The target is a bacterial DUF86 domain-containing protein.

Target sequence: MQLEEKTLLHDVLIAAERIKSFTHGKDFPTYQIDDMLRAAVERQLEIIGEALNQLSRTNPDLAGRITEYQRIIAFRNILIHGYAQVDNRLVWSVVNDKLPILLVEVRRLLEE

Starting binder sequence: HNYDIRALHRELMRLFRRFGYLSRKYKAAIEAAAPDEAEIKRVLDQTLDAGVALLNFLQWLIRQGIADEVFNQ

The predicted pose of the binder on its target:
């Protein structure tokens, strides 16, 4: 694995771990009303999507080992660029249902 | 390089509406009195797939240099 690819995976790992830390012990009602928490999560999703997008352009075979990376990239682009209204419940669901899988896969790739 | 801008705009709006519909369907599935976990997961995936389709179309419009023209129809 090239240094550039390791750097991109490390960026994904750090951003995903930050989201996990920010949301630890919180529920959706708290997320819904906390503008600062939502902005922090959305910023980290932006970082993840940018890193995955660049990884997919540089090494598509490696990016393909990250389950659902295309969905995560698309979700981040829609959310951050405001192409459509994104319900906060949907963001919360992606964070809780998809992010843990991303963390496991990225840690595994970095250990190879 | 003669795109049918009105037809492309209609397709873009269709993709936006589908993503919006599935997002609302997801919210309804989560908020149901007796939530069905399998349906919730299925609708989440459908919503994210609609997001991929919308993004792919937008990126294609951008690469062709016509995104602003199509979006502002």

All structures and binding outcomes described here are computed predictions, and none comes from an experiment.

## Mutant 1: position 55

Q: What happens when the starting binder takes the substitution leucine 55 to isoleucine?

A: The mutant is expected to be a much stronger binder and becomes the working design. Leu55 rests against target Ile73, Ala74 and Asn77. Ile55 gives up Ile73 but adds target Ile78 and Tyr83, which suggests that its branched shape fits this surface better than leucine's does.

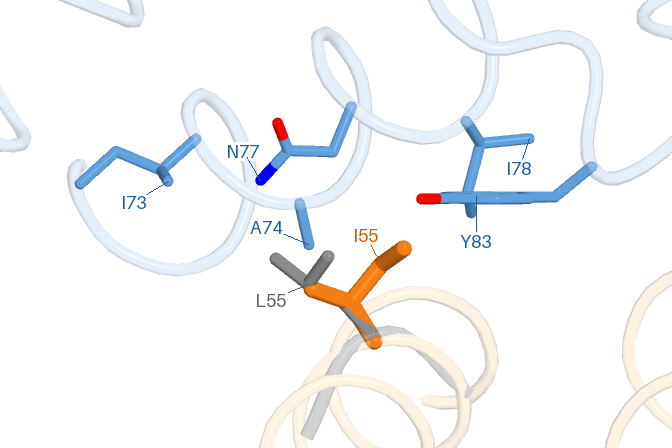
Leucine 55 to isoleucine, with the old side chain in gray, the new one in orange, and target Ile73, Ala74, Asn77, Ile78 and Tyr83 in blue. Throughout, dashed lines are the polar contacts of just the one model drawn; the description keeps to bonds found in a majority of the models.

## Mutant 2: position 44

Q: How does leucine 44 to alanine, in the binder's second helix, fare?

A: It is predicted to destabilize the complex greatly, so Leu44 stays. The leucine lies against Ser93 and Asp97 on a target helix, and with alanine no reliable bound structure emerges. A methyl group is probably too short to fill the space.

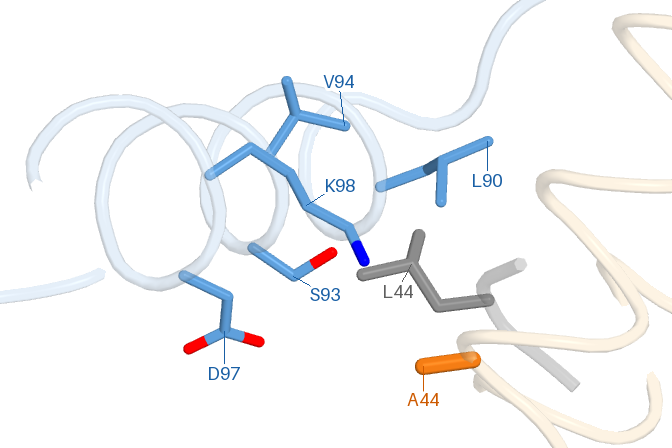
Leucine 44 to alanine, near target Ser93, Val94 and Asp97.

## Mutant 3: position 44

Q: What about leucine 44 to tryptophan?

A: This mutant underperforms badly in silico and is set aside. It cannot be placed on the target with confidence, so its contacts are unknown. The bulky indole may not fit where leucine meets target Ser93 and Asp97; taken with alanine, this suggests a site that is particular about size.

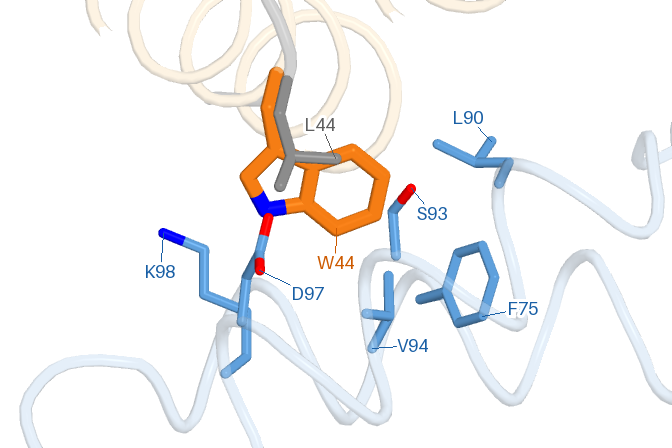
Leucine 44 to tryptophan, overlaid on the working design's pose near target Ser93, Val94 and Asp97.

## Mutant 4: position 26

Q: In the binder's first helix, what does tyrosine 26 to glutamine do?

A: A much weaker binder is expected, and the substitution is dropped. Gln26 keeps tyrosine's hydrogen bond to target Ser93 but loses its packing against target Leu90 and Ser93. A new salt bridge from binder Lys41 to target Asp97 does not compensate, so the ring's packing seems to matter.

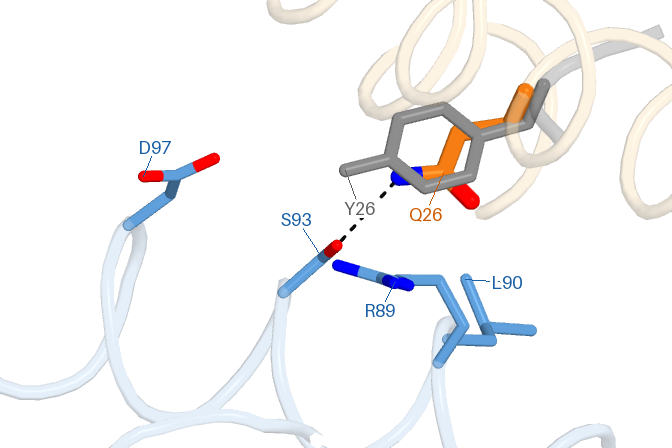
Tyrosine 26 to glutamine, with target Arg89, Leu90, Ser93 and Asp97.

## Mutant 5: position 55

Q: How does isoleucine 55 to aspartate compare with the working design?

A: It outperforms it in silico, and Asp55 is carried forward. Aspartate still touches target Ala74 and Asn77, and trades packing against Ile78 and Tyr83 for a hydrogen bond to Asn77. Binder Phe16 also gains contact with target Ala84. A polar partner for the asparagine's amide may be worth more than the lost nonpolar contact.

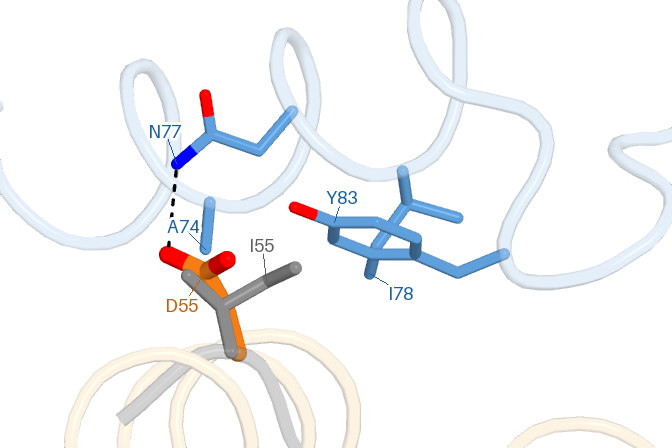
Isoleucine 55 to aspartate, beside target Ala74, Asn77, Ile78 and Tyr83.

## Mutant 6: positions 23 and 45

Q: What follows from combining serine 23 to methionine with aspartate 45 to glutamine?

A: The pair is predicted to destabilize the complex severely and is not kept. Met23 settles against target Leu90, which serine only grazes. Gln45 still touches target Arg71, but a hydrogen bond to target Lys98 replaces the salt bridges to Arg71 and Lys98. Binder Leu48 also loses target Phe75. Added bulk, lost charge or both could be responsible.

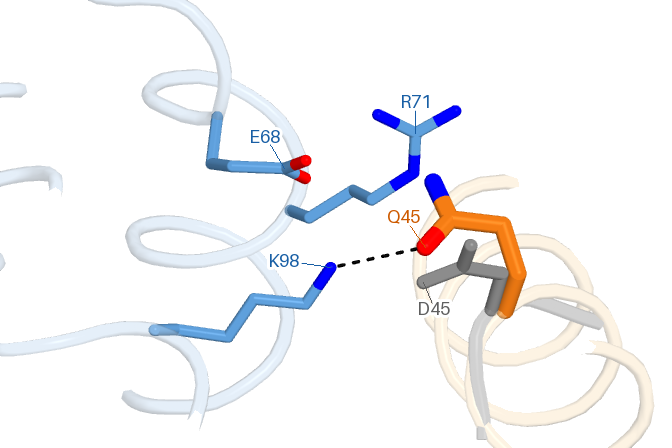
Aspartate 45 to glutamine, with target Glu68, Arg71 and Lys98.

## Mutant 7: position 55

Q: What is the effect of aspartate 55 to proline?

A: The mutant is expected to be a far weaker binder, so Asp55 remains. No dependable binding arrangement is found. Proline cannot reproduce aspartate's hydrogen bond to target Asn77, and, lacking a backbone amide hydrogen, it probably distorts the binder's second helix.

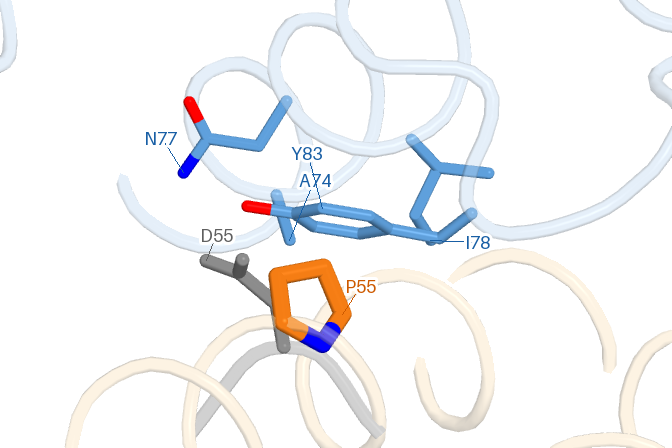
Aspartate 55 to proline, overlaid on the working design's pose beside target Ala74, Asn77, Ile78 and Tyr83.

## Mutant 8: positions 26 and 58

Q: How do tyrosine 26 to histidine and leucine 58 to valine fare together?

A: They are predicted to stabilize the complex, and both join the working design. His26 retains contact with target Leu90 and the hydrogen bond to Ser93, while its other packing shifts from Ser93 to Arg89. Val58, like leucine, touches target Tyr83. Elsewhere, binder Phe19 reaches target Leu90 and binder Leu44 reaches target Lys98. Histidine plausibly preserves tyrosine's pairing of a ring with a polar group, but neither substitution can be credited alone.

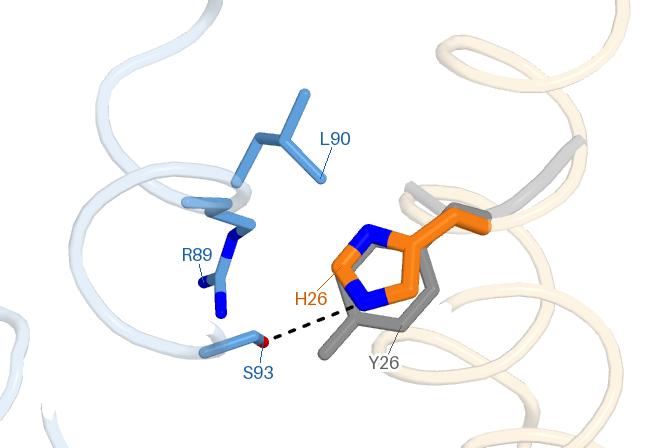
Tyrosine 26 to histidine, with target Arg89, Leu90 and Ser93.

## Mutant 9: position 48

Q: What does leucine 48 to isoleucine do?

A: It underperforms by a wide margin in silico, and Leu48 is retained. From the binder's second helix, leucine nestles among target Arg71, Phe75, Val94 and Lys98, whereas isoleucine reaches only Arg71 and Val94. Packing is also lost between binder Leu44 and target Lys98, and between binder Asp45 and target Arg71. Branching nearer the backbone apparently suits this pocket poorly.

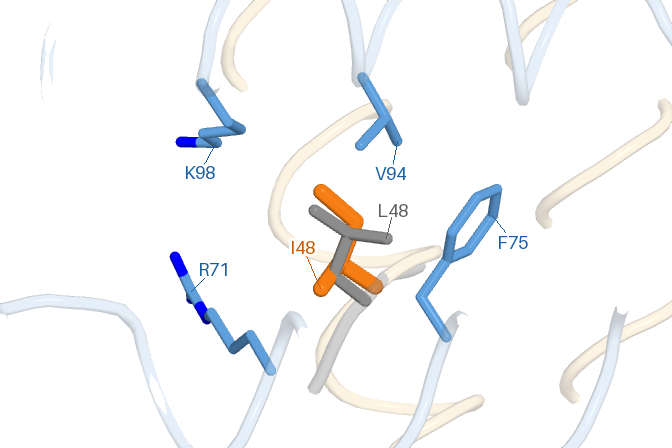
Leucine 48 to isoleucine, among target Arg71, Phe75, Val94 and Lys98.

## Mutant 10: position 44

Q: How does the binder respond to leucine 44 to proline?

A: A large destabilization of the complex is predicted, so the working design stands. Leucine spans target Ser93, Asp97 and Lys98, while proline touches only Ser93. Binder His26 loses its contacts with target Leu90 and Ser93, and binder Lys27 its salt bridge to target Asp87. These losses on the neighbouring helix suggest that proline shifts how the binder sits.

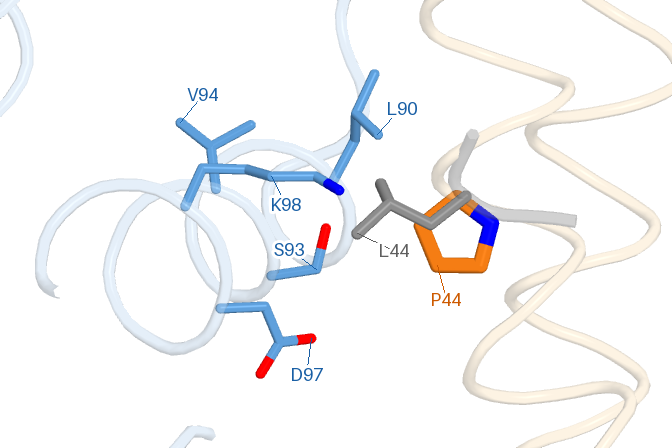
Leucine 44 to proline, near target Ser93, Asp97 and Lys98.

## Mutant 11: position 44

Q: What happens with leucine 44 to lysine?

A: This is expected to be a much weaker binder and is discarded. Lys44 forms a salt bridge with target Asp97 and a hydrogen bond to Ser93, but leaves Lys98. Binder Asp45 loses its salt bridge to that target lysine, binder His26 loses its hydrogen bond to target Ser93, and binder Phe19 moves from target Leu90 to Val86. The new polar contacts seem to cost more than they provide.

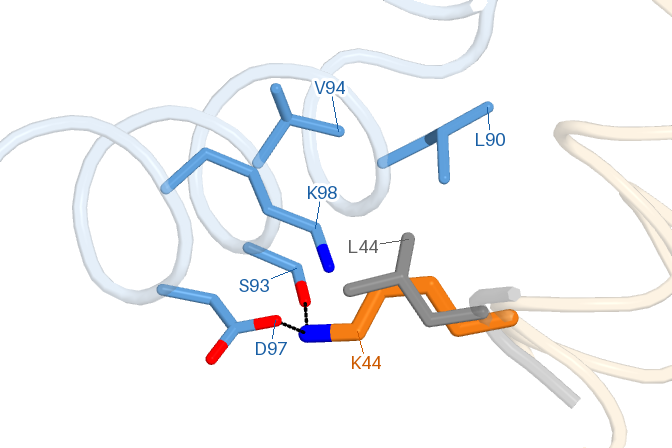
Leucine 44 to lysine, near target Ser93, Asp97 and Lys98.

## Mutant 12: position 16

Q: How does phenylalanine 16 to tyrosine fare?

A: It performs about the same in silico, and Phe16 stays. On the binder's first helix, phenylalanine meets Tyr83 and Ala84 in a target loop; tyrosine keeps only Ala84. The position appears to tolerate either aromatic ring.

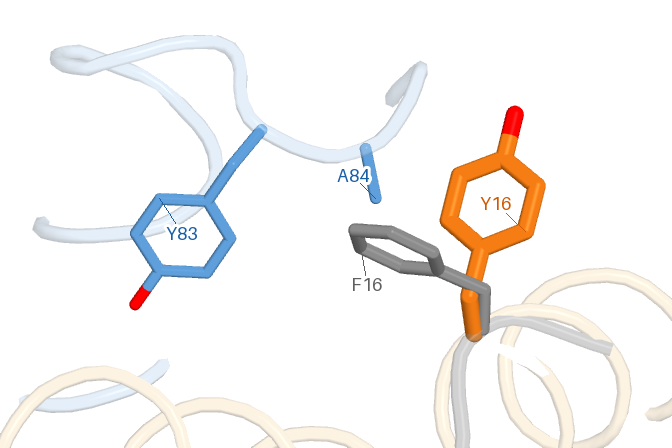
Phenylalanine 16 to tyrosine, beside target Tyr83 and Ala84.

## Mutant 13: positions 19 and 55

Q: What comes of phenylalanine 19 to asparagine together with aspartate 55 to glycine?

A: The combination is predicted to destabilize the complex sharply and is dropped. In the working design, Phe19 covers target Ile78, Ala84 and Leu90, and Asp55 now hydrogen bonds to target Tyr83 as well as Asn77. The mutant has no trustworthy placement. Losing a hydrophobic ring could explain this, as could a glycine that removes hydrogen bonds and loosens the helix.

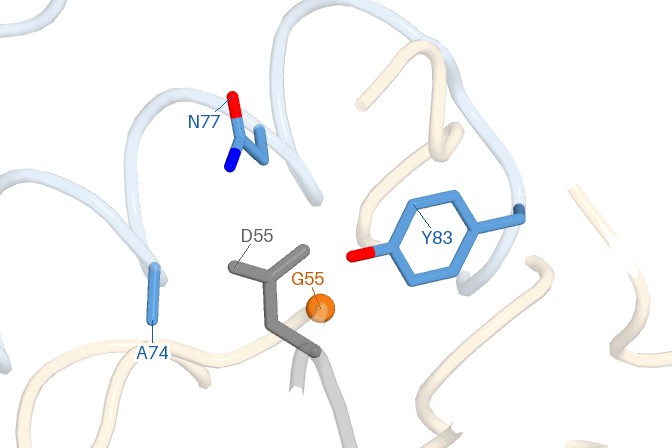
Aspartate 55 to glycine, overlaid on the working design's pose beside target Ala74, Asn77 and Tyr83.

## Mutant 14: position 27

Q: What is the effect of lysine 27 to serine?

A: Predicted binding is essentially unchanged, and the working design keeps Lys27. Its salt bridge to Asp87, in a target loop, becomes a hydrogen bond from serine. A neutral polar partner for this carboxylate may be enough.

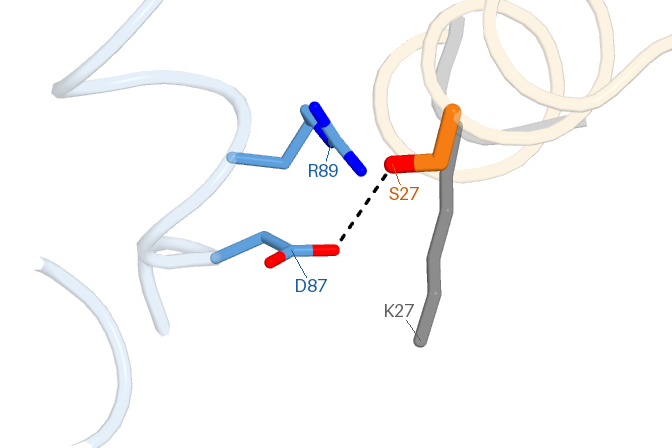
Lysine 27 to serine, with target Asp87 and Arg89.

## Mutant 15: positions 30 and 52

Q: How does a mutant with isoleucine 30 to glutamate and valine 52 to tyrosine compare?

A: It underperforms in silico, so neither substitution is adopted. Glu30 keeps isoleucine's contact with target Arg89 and adds a hydrogen bond to target Ser93. Tyr52 touches target Gln70 and Ala74 but loses valine's contact with Arg71. The ring may be too large there, although its effect cannot be separated from glutamate's.

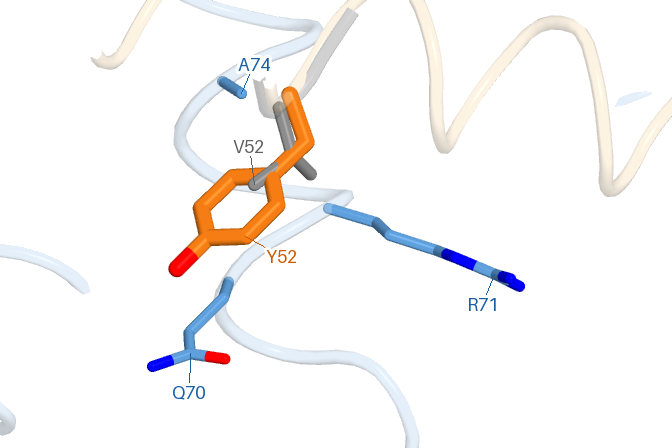
Valine 52 to tyrosine, with target Gln70, Arg71 and Ala74.

## Mutant 16: positions 26 and 49

Q: What do histidine 26 to aspartate and aspartate 49 to glutamate do together?

A: The expected result is a far weaker binder, and both are left behind. Its position on the target is too uncertain to assign contacts. Asp26 lacks the ring that lies against target Arg89 and Leu90, while Glu49 lengthens the side chain that forms a salt bridge with target Arg71. Either might disturb the fit.

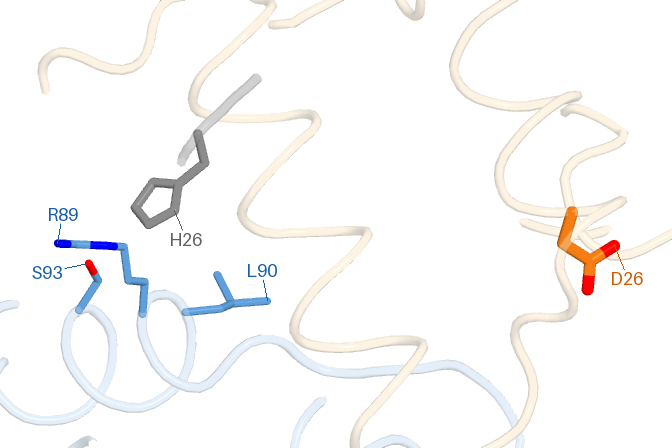
Histidine 26 to aspartate, overlaid on the working design's pose near target Arg89, Leu90 and Ser93.

## Mutant 17: position 54

Q: What follows from leucine 54 to glutamine?

A: The substitution is predicted to destabilize the complex greatly, so Leu54 stays. Leucine, on the binder's second helix, leans on target Ile78 and Tyr83, and the mutant yields no convincing complex. A polar amide is probably ill suited to this hydrophobic patch.

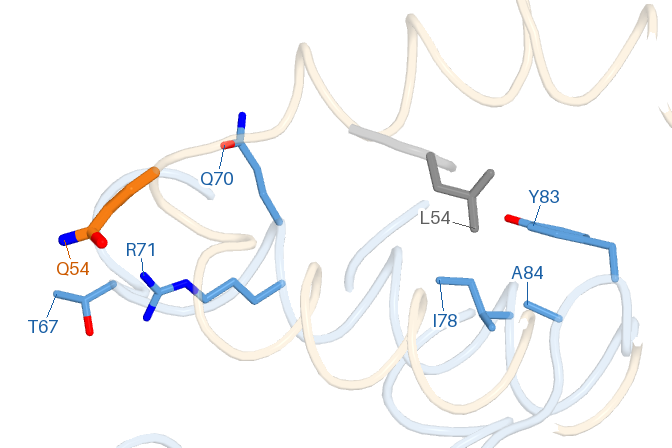
Leucine 54 to glutamine, overlaid on the working design's pose with target residues including Ile78, Tyr83 and Ala84.

## Mutant 18: position 58

Q: How does valine 58 to methionine fare?

A: The mutant roughly matches the working design in silico, and Val58 is kept. Methionine touches target Tyr83, as valine and leucine do, which suggests room for nonpolar side chains of different lengths.

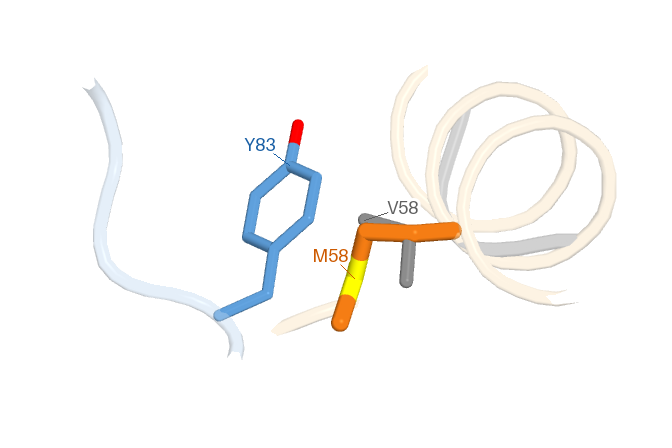
Valine 58 to methionine, beside target Tyr83.

## Mutant 19: position 45

Q: What happens with aspartate 45 to asparagine?

A: It is expected to bind about as well, and Asp45 remains. Hydrogen bonds replace the salt bridges to target Arg71 and Lys98, and packing against Arg71 persists, though binder Leu44 loses target Lys98. Removing a negative charge near target Glu68 may offset these losses. Lost charge alone therefore seems unlikely to explain mutant 6.

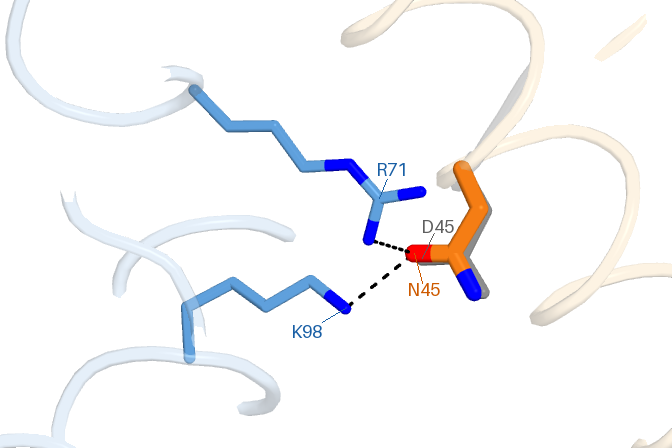
Aspartate 45 to asparagine, with target Arg71 and Lys98.

## What this target wants from a binder

The best design overall is mutant 8, which is expected to be a much stronger binder than the start. It carries leucine 55 to aspartate, tyrosine 26 to histidine and leucine 58 to valine.

Final binder sequence: HNYDIRALHRELMRLFRRFGYLSRKHKAAIEAAAPDEAEIKRVLDQTLDAGVALDNFVQWLIRQGIADEVFNQ

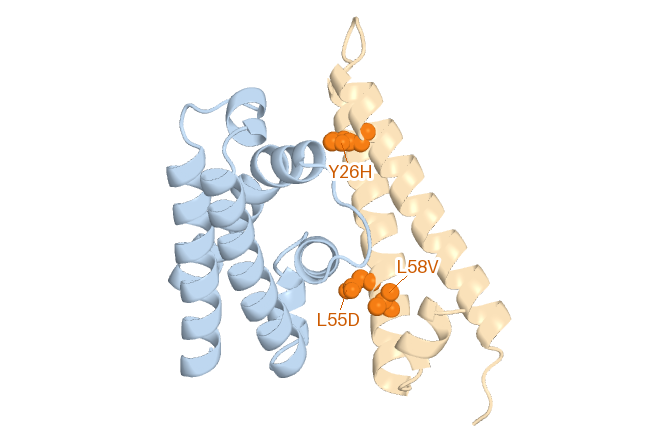
The whole final complex, with the target in pale blue, the binder in pale orange and the side chains that differ from the start as orange spheres.

The predictions favor leucine at binder positions 44, 48 and 54. Leu44 lies along target Ser93, Asp97 and Lys98, Leu48 reaches in to target Phe75 and Val94, and Leu54 covers target Ile78 and Tyr83. At binder position 55 they favor aspartate, which hydrogen bonds to target Asn77 and Tyr83, followed by isoleucine and then leucine.

On the binder's first helix, they favor a hydrogen-bonding ring at position 26, histidine or tyrosine, facing target Leu90 and Ser93. Binder Phe19 and Val52 also look worth keeping, though each is replaced only alongside another substitution. There is more freedom elsewhere in the binder: phenylalanine or tyrosine at 16, lysine or serine at 27, aspartate or asparagine at 45, and valine or methionine at 58.

The predictions disfavor proline at binder positions 44 and 55, a tiny, bulky or positively charged replacement for Leu44, isoleucine at 48, and glutamine at 26 or 54.